Editing a nanobody against a Roizmanbacteria 5'-deoxynucleotidase

A tryptophan on one helix marks this site on the 5'-deoxynucleotidase from Candidatus Roizmanbacteria, with a histidine-bearing loop and the N-terminal tail completing the surface. All structures and effects described here were predicted by computation at the binding interface, and none was measured.

Target: MKTKNRNPALLLQGKKVNPIIEFYFELNHLKQLFRQGWLLKGIPENKCESVADHLFGTSILALIIVDSYFESLDMIKLLKMVLIHELGEIYIGDVTPHDHISKETKHEWEYKAVTEIFSKIPNGKNYIALWKEYEEGVTPESQLIRQIDYMEMAFQAVIYEHQYNKRNNELQEFFNFNDRKLKNKTLINLYKEVRKLRNTTNQK

Starting nanobody: QVQLVESGGGLVQAGGSLRLSCAASGFTSGPPIAYWYRQAPGKEREWVAAIALVLGLGEYADSVKGRFTISRDNAKNTVYLQMNSLKPEDTAVYYCYVSDDGDYWGQGTQVTVSA

Predicted starting complex, target first:
């Protein structure tokens, strides 16, 4: 699993620092982690988004969609959940099937990472609980955020198709995934519109 | 220049134990996961175990689960494979592997388990 740099929190070894500063150094590692799926499809390292870039894109997309279409949901809870949903990757990276890590082990390792990271933070138990709610996927908020996260990947795939002139539907699997996973009618409609923007120059 | 050097291989009777070490150096970034692979004569290289280096938590191939334990000492940049209850089927060259700015393999250490 390629990364840009080591976890910046290693710079703090042997030092006493404010827990919020320590948390930021841990969080900064997400800026060093590539979204591995793009590298595996030949997006250049110097152009490949980080986990943090994806998190930013998903969070803003969620804000706009929820405000526009889902006013009855708890916006504060949703924004907290989407902002923290990738923090389990801080210690293990963006794990793919090529990493020999089962889904059950990935969840266990991410849960231990999230527990470690939030254990020193005020209100840390509530952030851990929000992360677990996202992972369980049984509440309206978690189900919506999960689907917006999937859809952001399709939006990014359209952008990469145009920017890097991908051939022979090289990014098709990201659209096939969304075709299967999206259930919310509003999100399906938005997804269908972005799908029409795909780069068809290299397709039949 | 990433370098991985395995050690601790040898000849052992079935039911015995060995501890393999992989000393690592030269990383420009820190890979989050390290691996052990093995290759028996005439077979493809197969995955044995993985470790999350920060967490110290391992995952194992079914064929070795319960008998092998992967661990690390981050202060020494070293990964270990404790192999217990060894079987003749465990006979192979054992390789340590990381993915950093490229794929890096050690030279391997021979493990031979006699009946």
């Amino acid at each position: 699993m390629k990364t840009k740099n080591r976890n910046p929190a290693l710079l703090l070894q042997g030092k006493k620092v404010n827990p919020i500063i320590e948390f930021y150094f841990e969080l900064n590692h997400l800026k060093q982690l590539f979204r591995q799926g793009w590298l595996l499809k030949g997006i250049p390292e110097n152009k490949c988004e980080s986990v943090a870039d994806h998190l930013f894109g998903t969070s803003i997309l969620a804000l706009i969609i929820v405000d526009s279409y889902f006013e009855s949901l708890d916006m504060i809870k949703l924004l907290k959940m989407v902002l923290i949903h990738e923090l389990g990757e801080i210690y293990i990276g963006d794990v793919t099937p090529h990493d020999h890590i089962s889904k059950e082990t990935k969840h266990e390792w991410e849960y231990k990472a999230v527990t470690e990271i939030f254990s020193k933070i005020p209100n840390g138990k509530n952030y851990i609980a929000l992360w677990k709610e996202y992972e369980e996927g049984v509440t309206p908020e978690s189900q919506l955020i999960r689907q917006i996260d999937y859809m952001e990947m399709a939006f990014q795939a359209v952008i990469y198709e145009h920017q890097y002139n991908k051939r022979n539907n090289e990014l098709q699997e990201f659209f096939n995934f969304n075709d299967r996973k999206l259930k919310n009618k509003t999100l399906i409609n938005l997804y269908k519109e972005v799908r029409k923007l795909r780069n068809t120059t290299n397709q039949k | 220049q990433v370098q991985l050097v395995e050690s601790g291989g040898g000849l052992v009777q079935a039911g015995g134990s060995l501890r393999l070490s992989c000393a690592a150096s030269g990383f420009t970034s820190g890979p989050p996961i390290a691996y052990w692979y093995r290759q028996a004569p005439g077979k493809e290289r197969e995955w044995v175990a993985a470790i999350a280096l920060v967490l110290g938590l391992g995952e194992y191939a079914d064929s070795v689960k319960g008998r092998f334990t992967i661990s690390r000492d981050n202060a020494k940049n070293t990964v270990y494979l404790q192999m217990n209850s060894l079987k003749p089927e465990d006979t192979a060259v054992y390789y340590c592997y990381v993915s950093d700015d490229g794929d890096y393999w050690g030279q391997g250490t021979q493990v031979t388990v006699s009946a």

Numbering is sequential along each chain and follows no antibody scheme. At the start, the binder's CDR2 gathered around the target's Trp109 through Ala52, Leu55, Leu57 and Glu59. Binder Tyr35 hydrogen-bonded to target Asp99, binder Tyr37 and Trp47 met target His100, and CDR1 and CDR3 lay against the tail.

1. V54R was predicted to bind more tightly than the starting design. In CDR2, Val54 had packed against the target's Tyr91. Arginine kept that contact and added a salt bridge to the target's Glu26, although binder Leu57 lost touch with target Lys112. A long side chain with a charged tip probably suits a spot where an acid lies beyond an aromatic ring. This design became the running best.

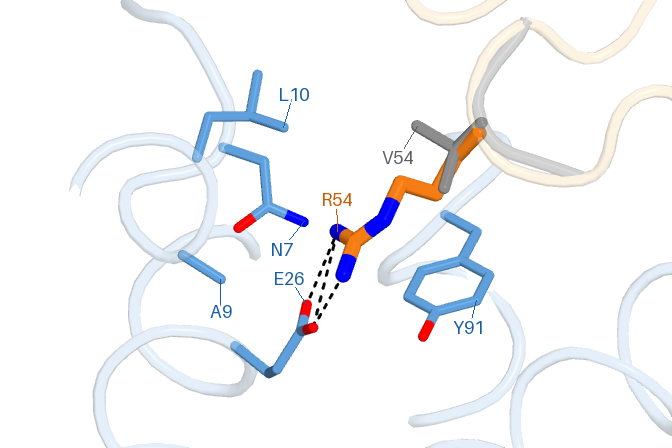
V54R near the target's Leu10, Glu26 and Tyr91, with the old side chain gray, the new one orange and target residues blue. Dashes in these pictures mark polar contacts in a single prediction; some don't hold up in repeat predictions, and the text doesn't count them.

2. The binder was changed by R54I, and predicted binding weakened. Isoleucine packed against the target's Tyr91 and Asn7, but the Glu26 salt bridge was gone, as was the backbone hydrogen bond from binder Phe27 to target Arg6. Leu57 regained its contact with target Lys112. With both valine and isoleucine trailing arginine, the charge pair seems the likely advantage, and Arg54 stayed.

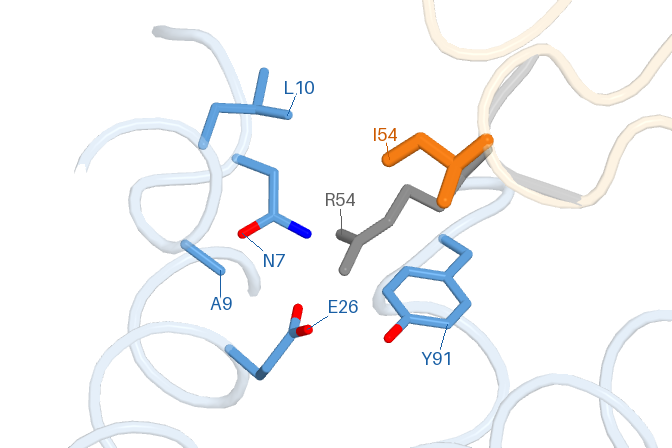
R54I with the target's Asn7, Glu26 and Tyr91.

3. With S99T in place, the binder matched the running best in predicted binding. Ser99 in CDR3 had packed on the target's Met1 and hydrogen-bonded to its backbone. Threonine gave up that bond but extended the packing to target Lys2. The trade appeared even, and serine was retained.

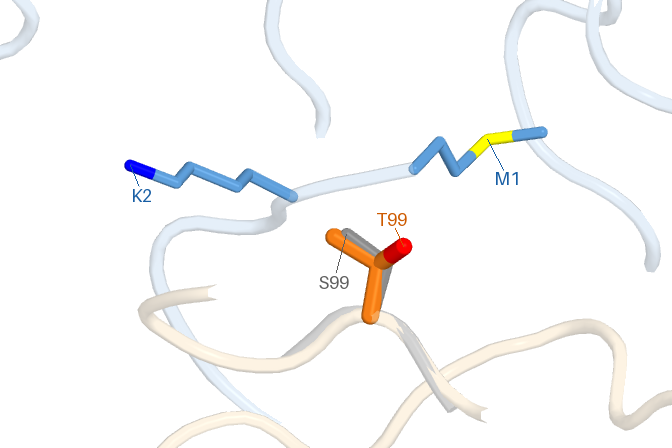
S99T beside the target's Met1 and Lys2.

4. The computed outcome of D100S was no real change in binding. This CDR3 aspartate had only grazed the target's Lys2 and Thr3, whereas serine formed a main-chain hydrogen bond with Thr3. Binder Leu57 picked up target Lys112, but Phe27 and Ser99 lost their hydrogen bonds to the tail. Gains and losses may have cancelled, and Asp100 stayed.

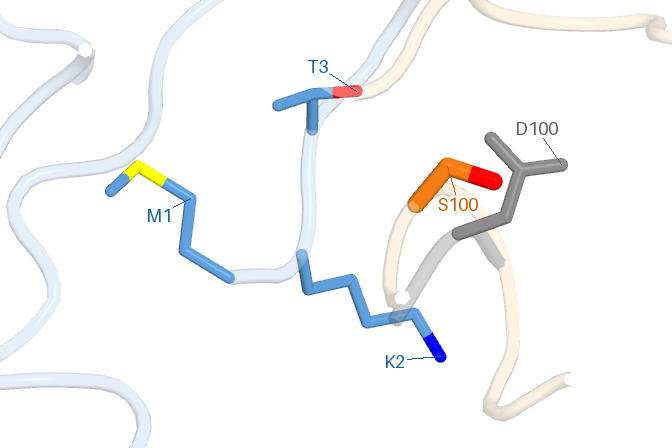
D100S with the target's Met1, Lys2 and Thr3.

5. F27N appeared to leave predicted binding unchanged. Phe27 in CDR1 had bonded to the target's Arg6 through its backbone, and asparagine made only glancing contact there. Meanwhile binder Ser29 gained a main-chain hydrogen bond with target Asn7, and Leu57 reached target Lys112. The aromatic ring seemed dispensable in this pose, but the edit was not carried forward.

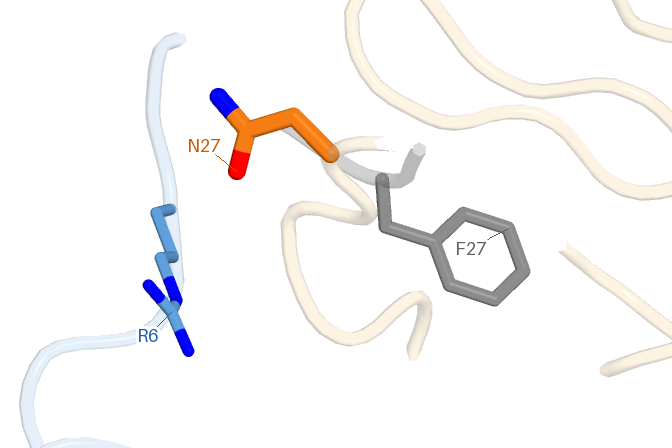
F27N near the target's Arg6, with the old binder superposed on the new pose.

6. Per the model, A52F probably impaired recognition of the target severely. Ala52 in CDR2 had sat against the target's Trp109. Phenylalanine reached Tyr91 and Ile92 as well, and binder Ile33 gained contacts with Ile92 and Trp109. However, binder Leu55 shifted from Trp109 to target Ala113, and Ser99 stopped packing on target Met1. The ring probably crowded a patch that already fitted around a methyl group, so alanine was kept.

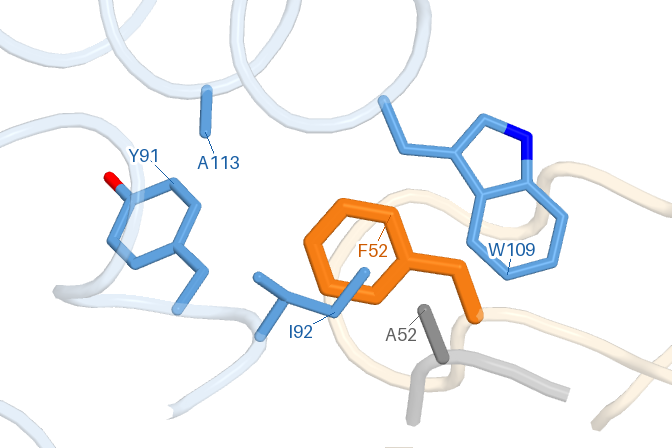
A52F among the target's Tyr91, Ile92, Trp109 and Ala113.

7. F27V was predicted to be on par with the running best. Like asparagine, valine lost the backbone hydrogen bond to the target's Arg6 and scarcely met that residue. Binder Ser99 gained a main-chain bond with target Met1. Aromatic, polar and branched side chains had now fared alike at this CDR1 position, and Phe27 remained.

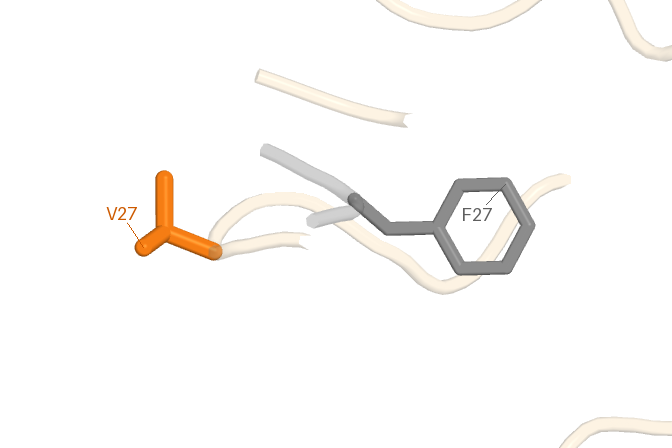
F27V, with the old binder superposed on the new pose and no target residue near enough to draw.

8. The edit D101V brought an enhancement in modelled binding. Asp101 in CDR3 had made a backbone hydrogen bond to the target's Lys2. Valine preserved it and also packed against target Asn5 and Arg6. Binder Asp100 now packed on Arg6 and formed a salt bridge with it, while Phe27 exchanged its hydrogen bond to Arg6 for packing. A nonpolar side chain can lie along an arginine's aliphatic stem, and here it may have settled the tail so that a neighbour could pair with the charge. This design, carrying Arg54 and Val101, became the running best.

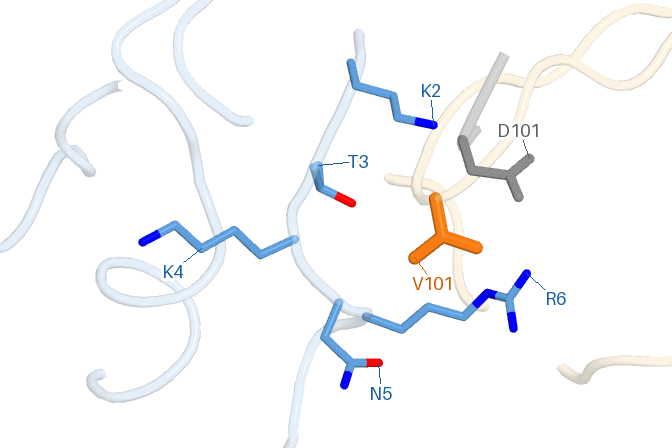
D101V along the target's tail from Lys2 to Arg6.

9. With V101N, the binder underperformed the running best in the prediction. Asparagine hydrogen-bonded to the target's Thr3 but gave up the Lys2 bond and the packing on Asn5 and Arg6. Binder Pro32 gained target Met1, while Phe27, Glu59 and Ser99 lost their packing on target Arg6, Ile101 and Met1, respectively. New polar bonds apparently could not replace the nonpolar contact, and valine stayed.

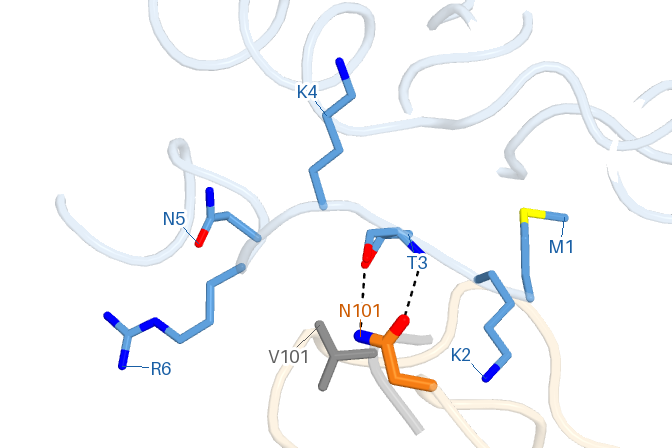
V101N with the target's Lys2, Thr3, Asn5 and Arg6.

10. The predicted outcome of V101L was essentially the same binding. Leucine still packed on the target's Asn5 and Arg6, though without the backbone bond to Lys2. Binder Asp100 lost its packing on Arg6, and Arg54 lost a hydrogen bond to target Tyr91. That these losses cost so little suggests the nonpolar contact at binder position 101 mattered more. Valine was retained.

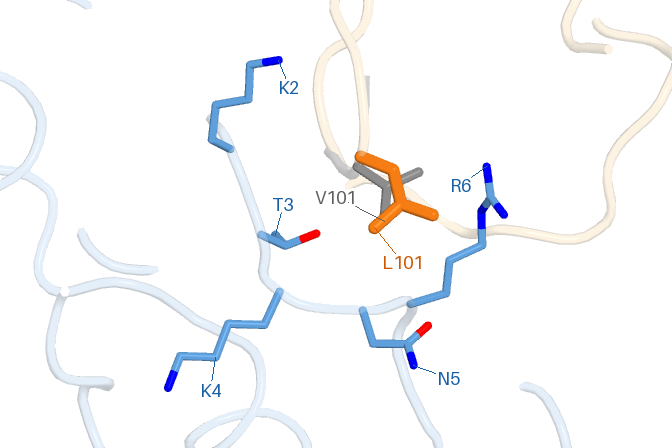
V101L with the target's Lys2, Asn5 and Arg6.

11. V101I appeared to have no effect on computed binding. Isoleucine kept valine's contacts and added a backbone hydrogen bond to the target's Thr3, while binder Asp100 again lost its packing on target Arg6. Valine, leucine and isoleucine thus behaved alike, pointing to a preference for aliphatic character over any exact shape. The running best kept valine.

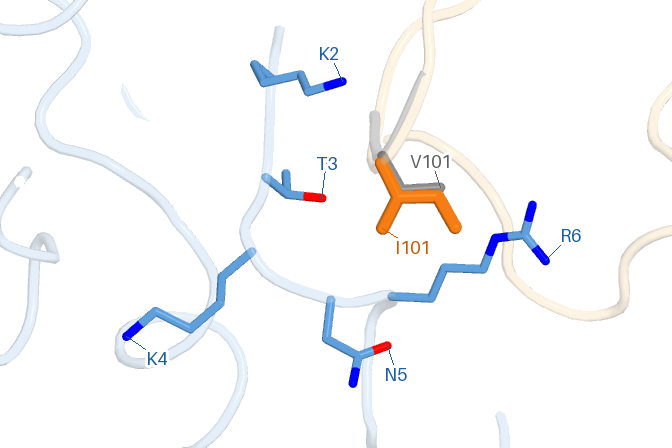
V101I against the target's Lys2, Thr3, Asn5 and Arg6.

12. According to the model, S99W probably weakened recognition. Serine by now simply packed on the target's Met1. Tryptophan packed on both Met1 and Lys2 and made a main-chain bond with Met1, while binder Glu59 lost its contact with target Ile101. These contacts do not readily explain the drop. Since threonine had been tolerated earlier, bulk is a plausible cause, and Ser99 stayed.

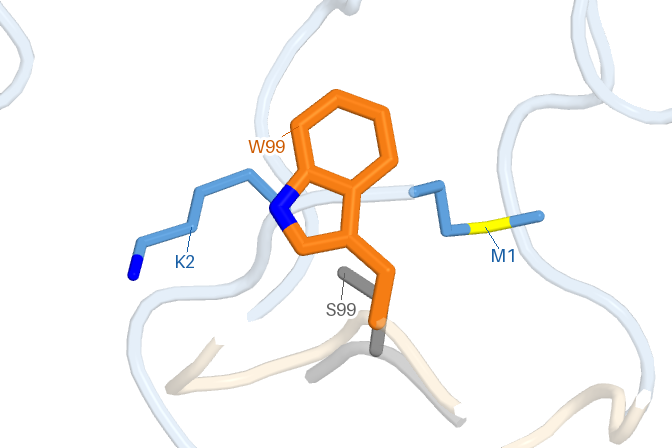
S99W beside the target's Met1 and Lys2.

13. S29Y was predicted to bind about as well as the running best. In this pose, Ser29 in CDR1 only brushed the target's Leu10, and tyrosine did no more. The position seemed to lie at the rim of the interface, where a ring found nothing to engage. The edit was not kept.

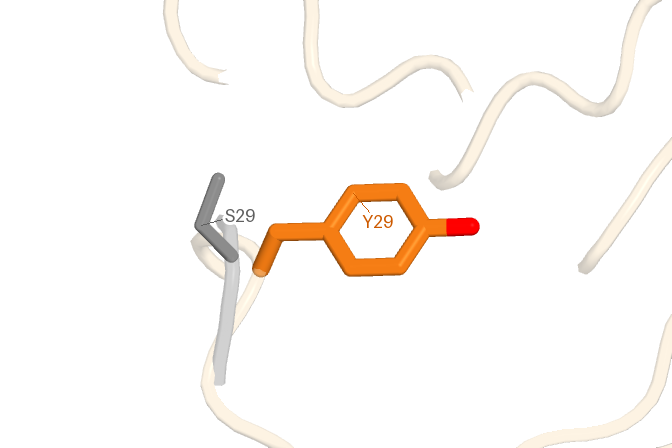
S29Y, with no target residue close enough to draw.

14. The binder was changed by G58Q, and a large impairment of predicted binding followed. Neither glycine nor glutamine at this CDR2 position made much contact with the target's Trp109, but their neighbours rearranged. Binder Leu55 and Glu59 both came off Trp109, and Glu59 lost its hydrogen bond to the backbone of target Ser102. New contacts from Ile33 to Trp109 and from Leu55 to target Ala113 did not compensate. Glycine may permit a backbone shape that this loop needs, and it was retained.

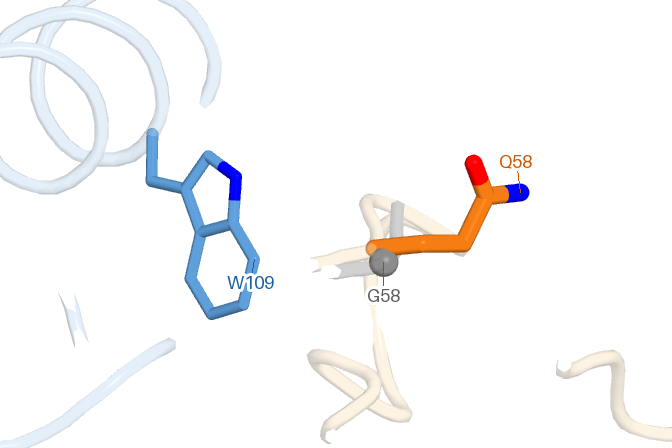
G58Q near the target's Trp109.

15. With D100W in place, the modelled binder fell far short of the running best. Tryptophan still packed on the target's Arg6 but lost aspartate's salt bridge to it and the main-chain bond with target Thr3. Binder Phe27 also left Arg6, and Val101 lost its bond to target Lys2. Serine had been tolerated here before the salt bridge formed, so the cost may reflect the lost charge pair, the ring's bulk, or both. Asp100 stayed.

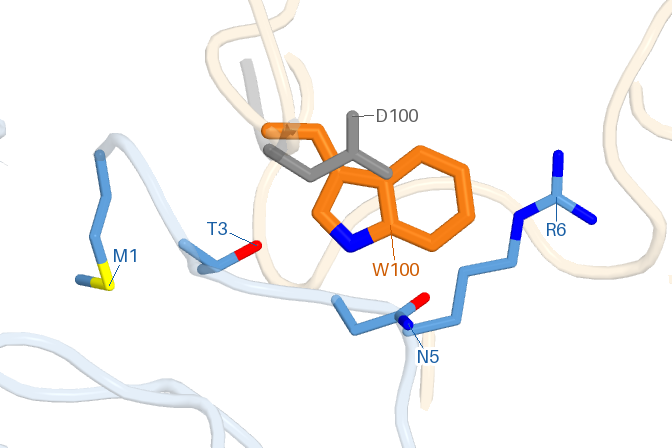
D100W with the target's Thr3, Asn5 and Arg6.

16. The computed outcome of I33L was no appreciable change in binding. Ile33 in CDR1 had lain just at the edge of contact with the target's Met1, Ile92, Val95, Ile101 and Trp109. Leucine packed on target Asp99 instead. This swap between similar nonpolar side chains seemed to offer little, and it was not carried forward.

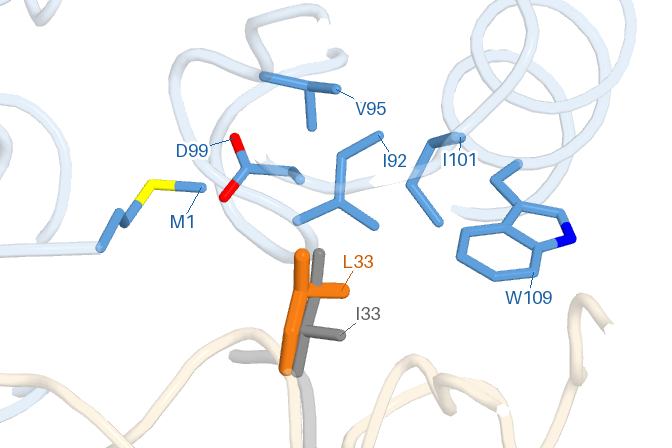
I33L among the target's Met1, Ile92, Val95, Asp99, Ile101 and Trp109.

The best design overall was V54R+D101V, which had a confidently modelled interface and was predicted to bind far better than the start.

Final nanobody: QVQLVESGGGLVQAGGSLRLSCAASGFTSGPPIAYWYRQAPGKEREWVAAIALRLGLGEYADSVKGRFTISRDNAKNTVYLQMNSLKPEDTAVYYCYVSDVGDYWGQGTQVTVSA

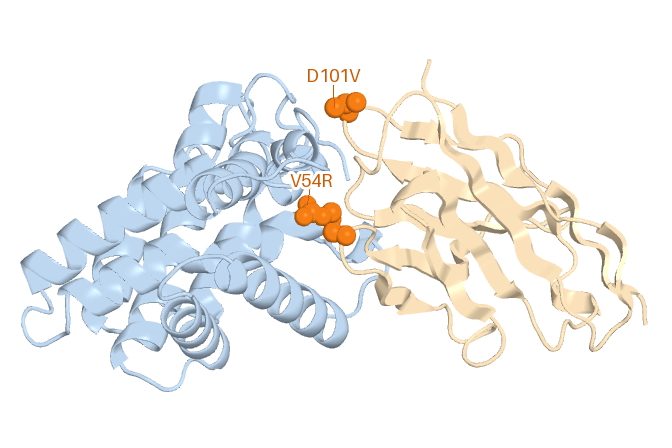
The whole final complex, with the target pale blue, the binder pale orange and the side chains that differ from the start as orange spheres.

For this target, the predictions favor a binder whose CDR2 stays closely fitted around Trp109. That means a small residue at binder position 52, glycine at 58, and the packing supplied by Leu55, Leu57 and Glu59, the last also hydrogen-bonding to target Ser102 and Thr105. Position 54 does best with arginine, which lies along the target's Tyr91 and pairs with Glu26. Binder Tyr35, Tyr37 and Trp47 hold the target's Asp99 and His100, though edits there went untested.

Along the target's tail, the predictions favor an aliphatic side chain at binder position 101 against Asn5 and Arg6, aspartate at 100 to pair with Arg6, and a small residue at 99. Binder positions 27, 29 and 33 tolerated the edits tried. The things to avoid are large rings at 52, 99 and 100, a polar residue at 101, and changes that pull Leu55 off the target's Trp109, a shift that accompanied large predicted losses even when new contacts formed nearby.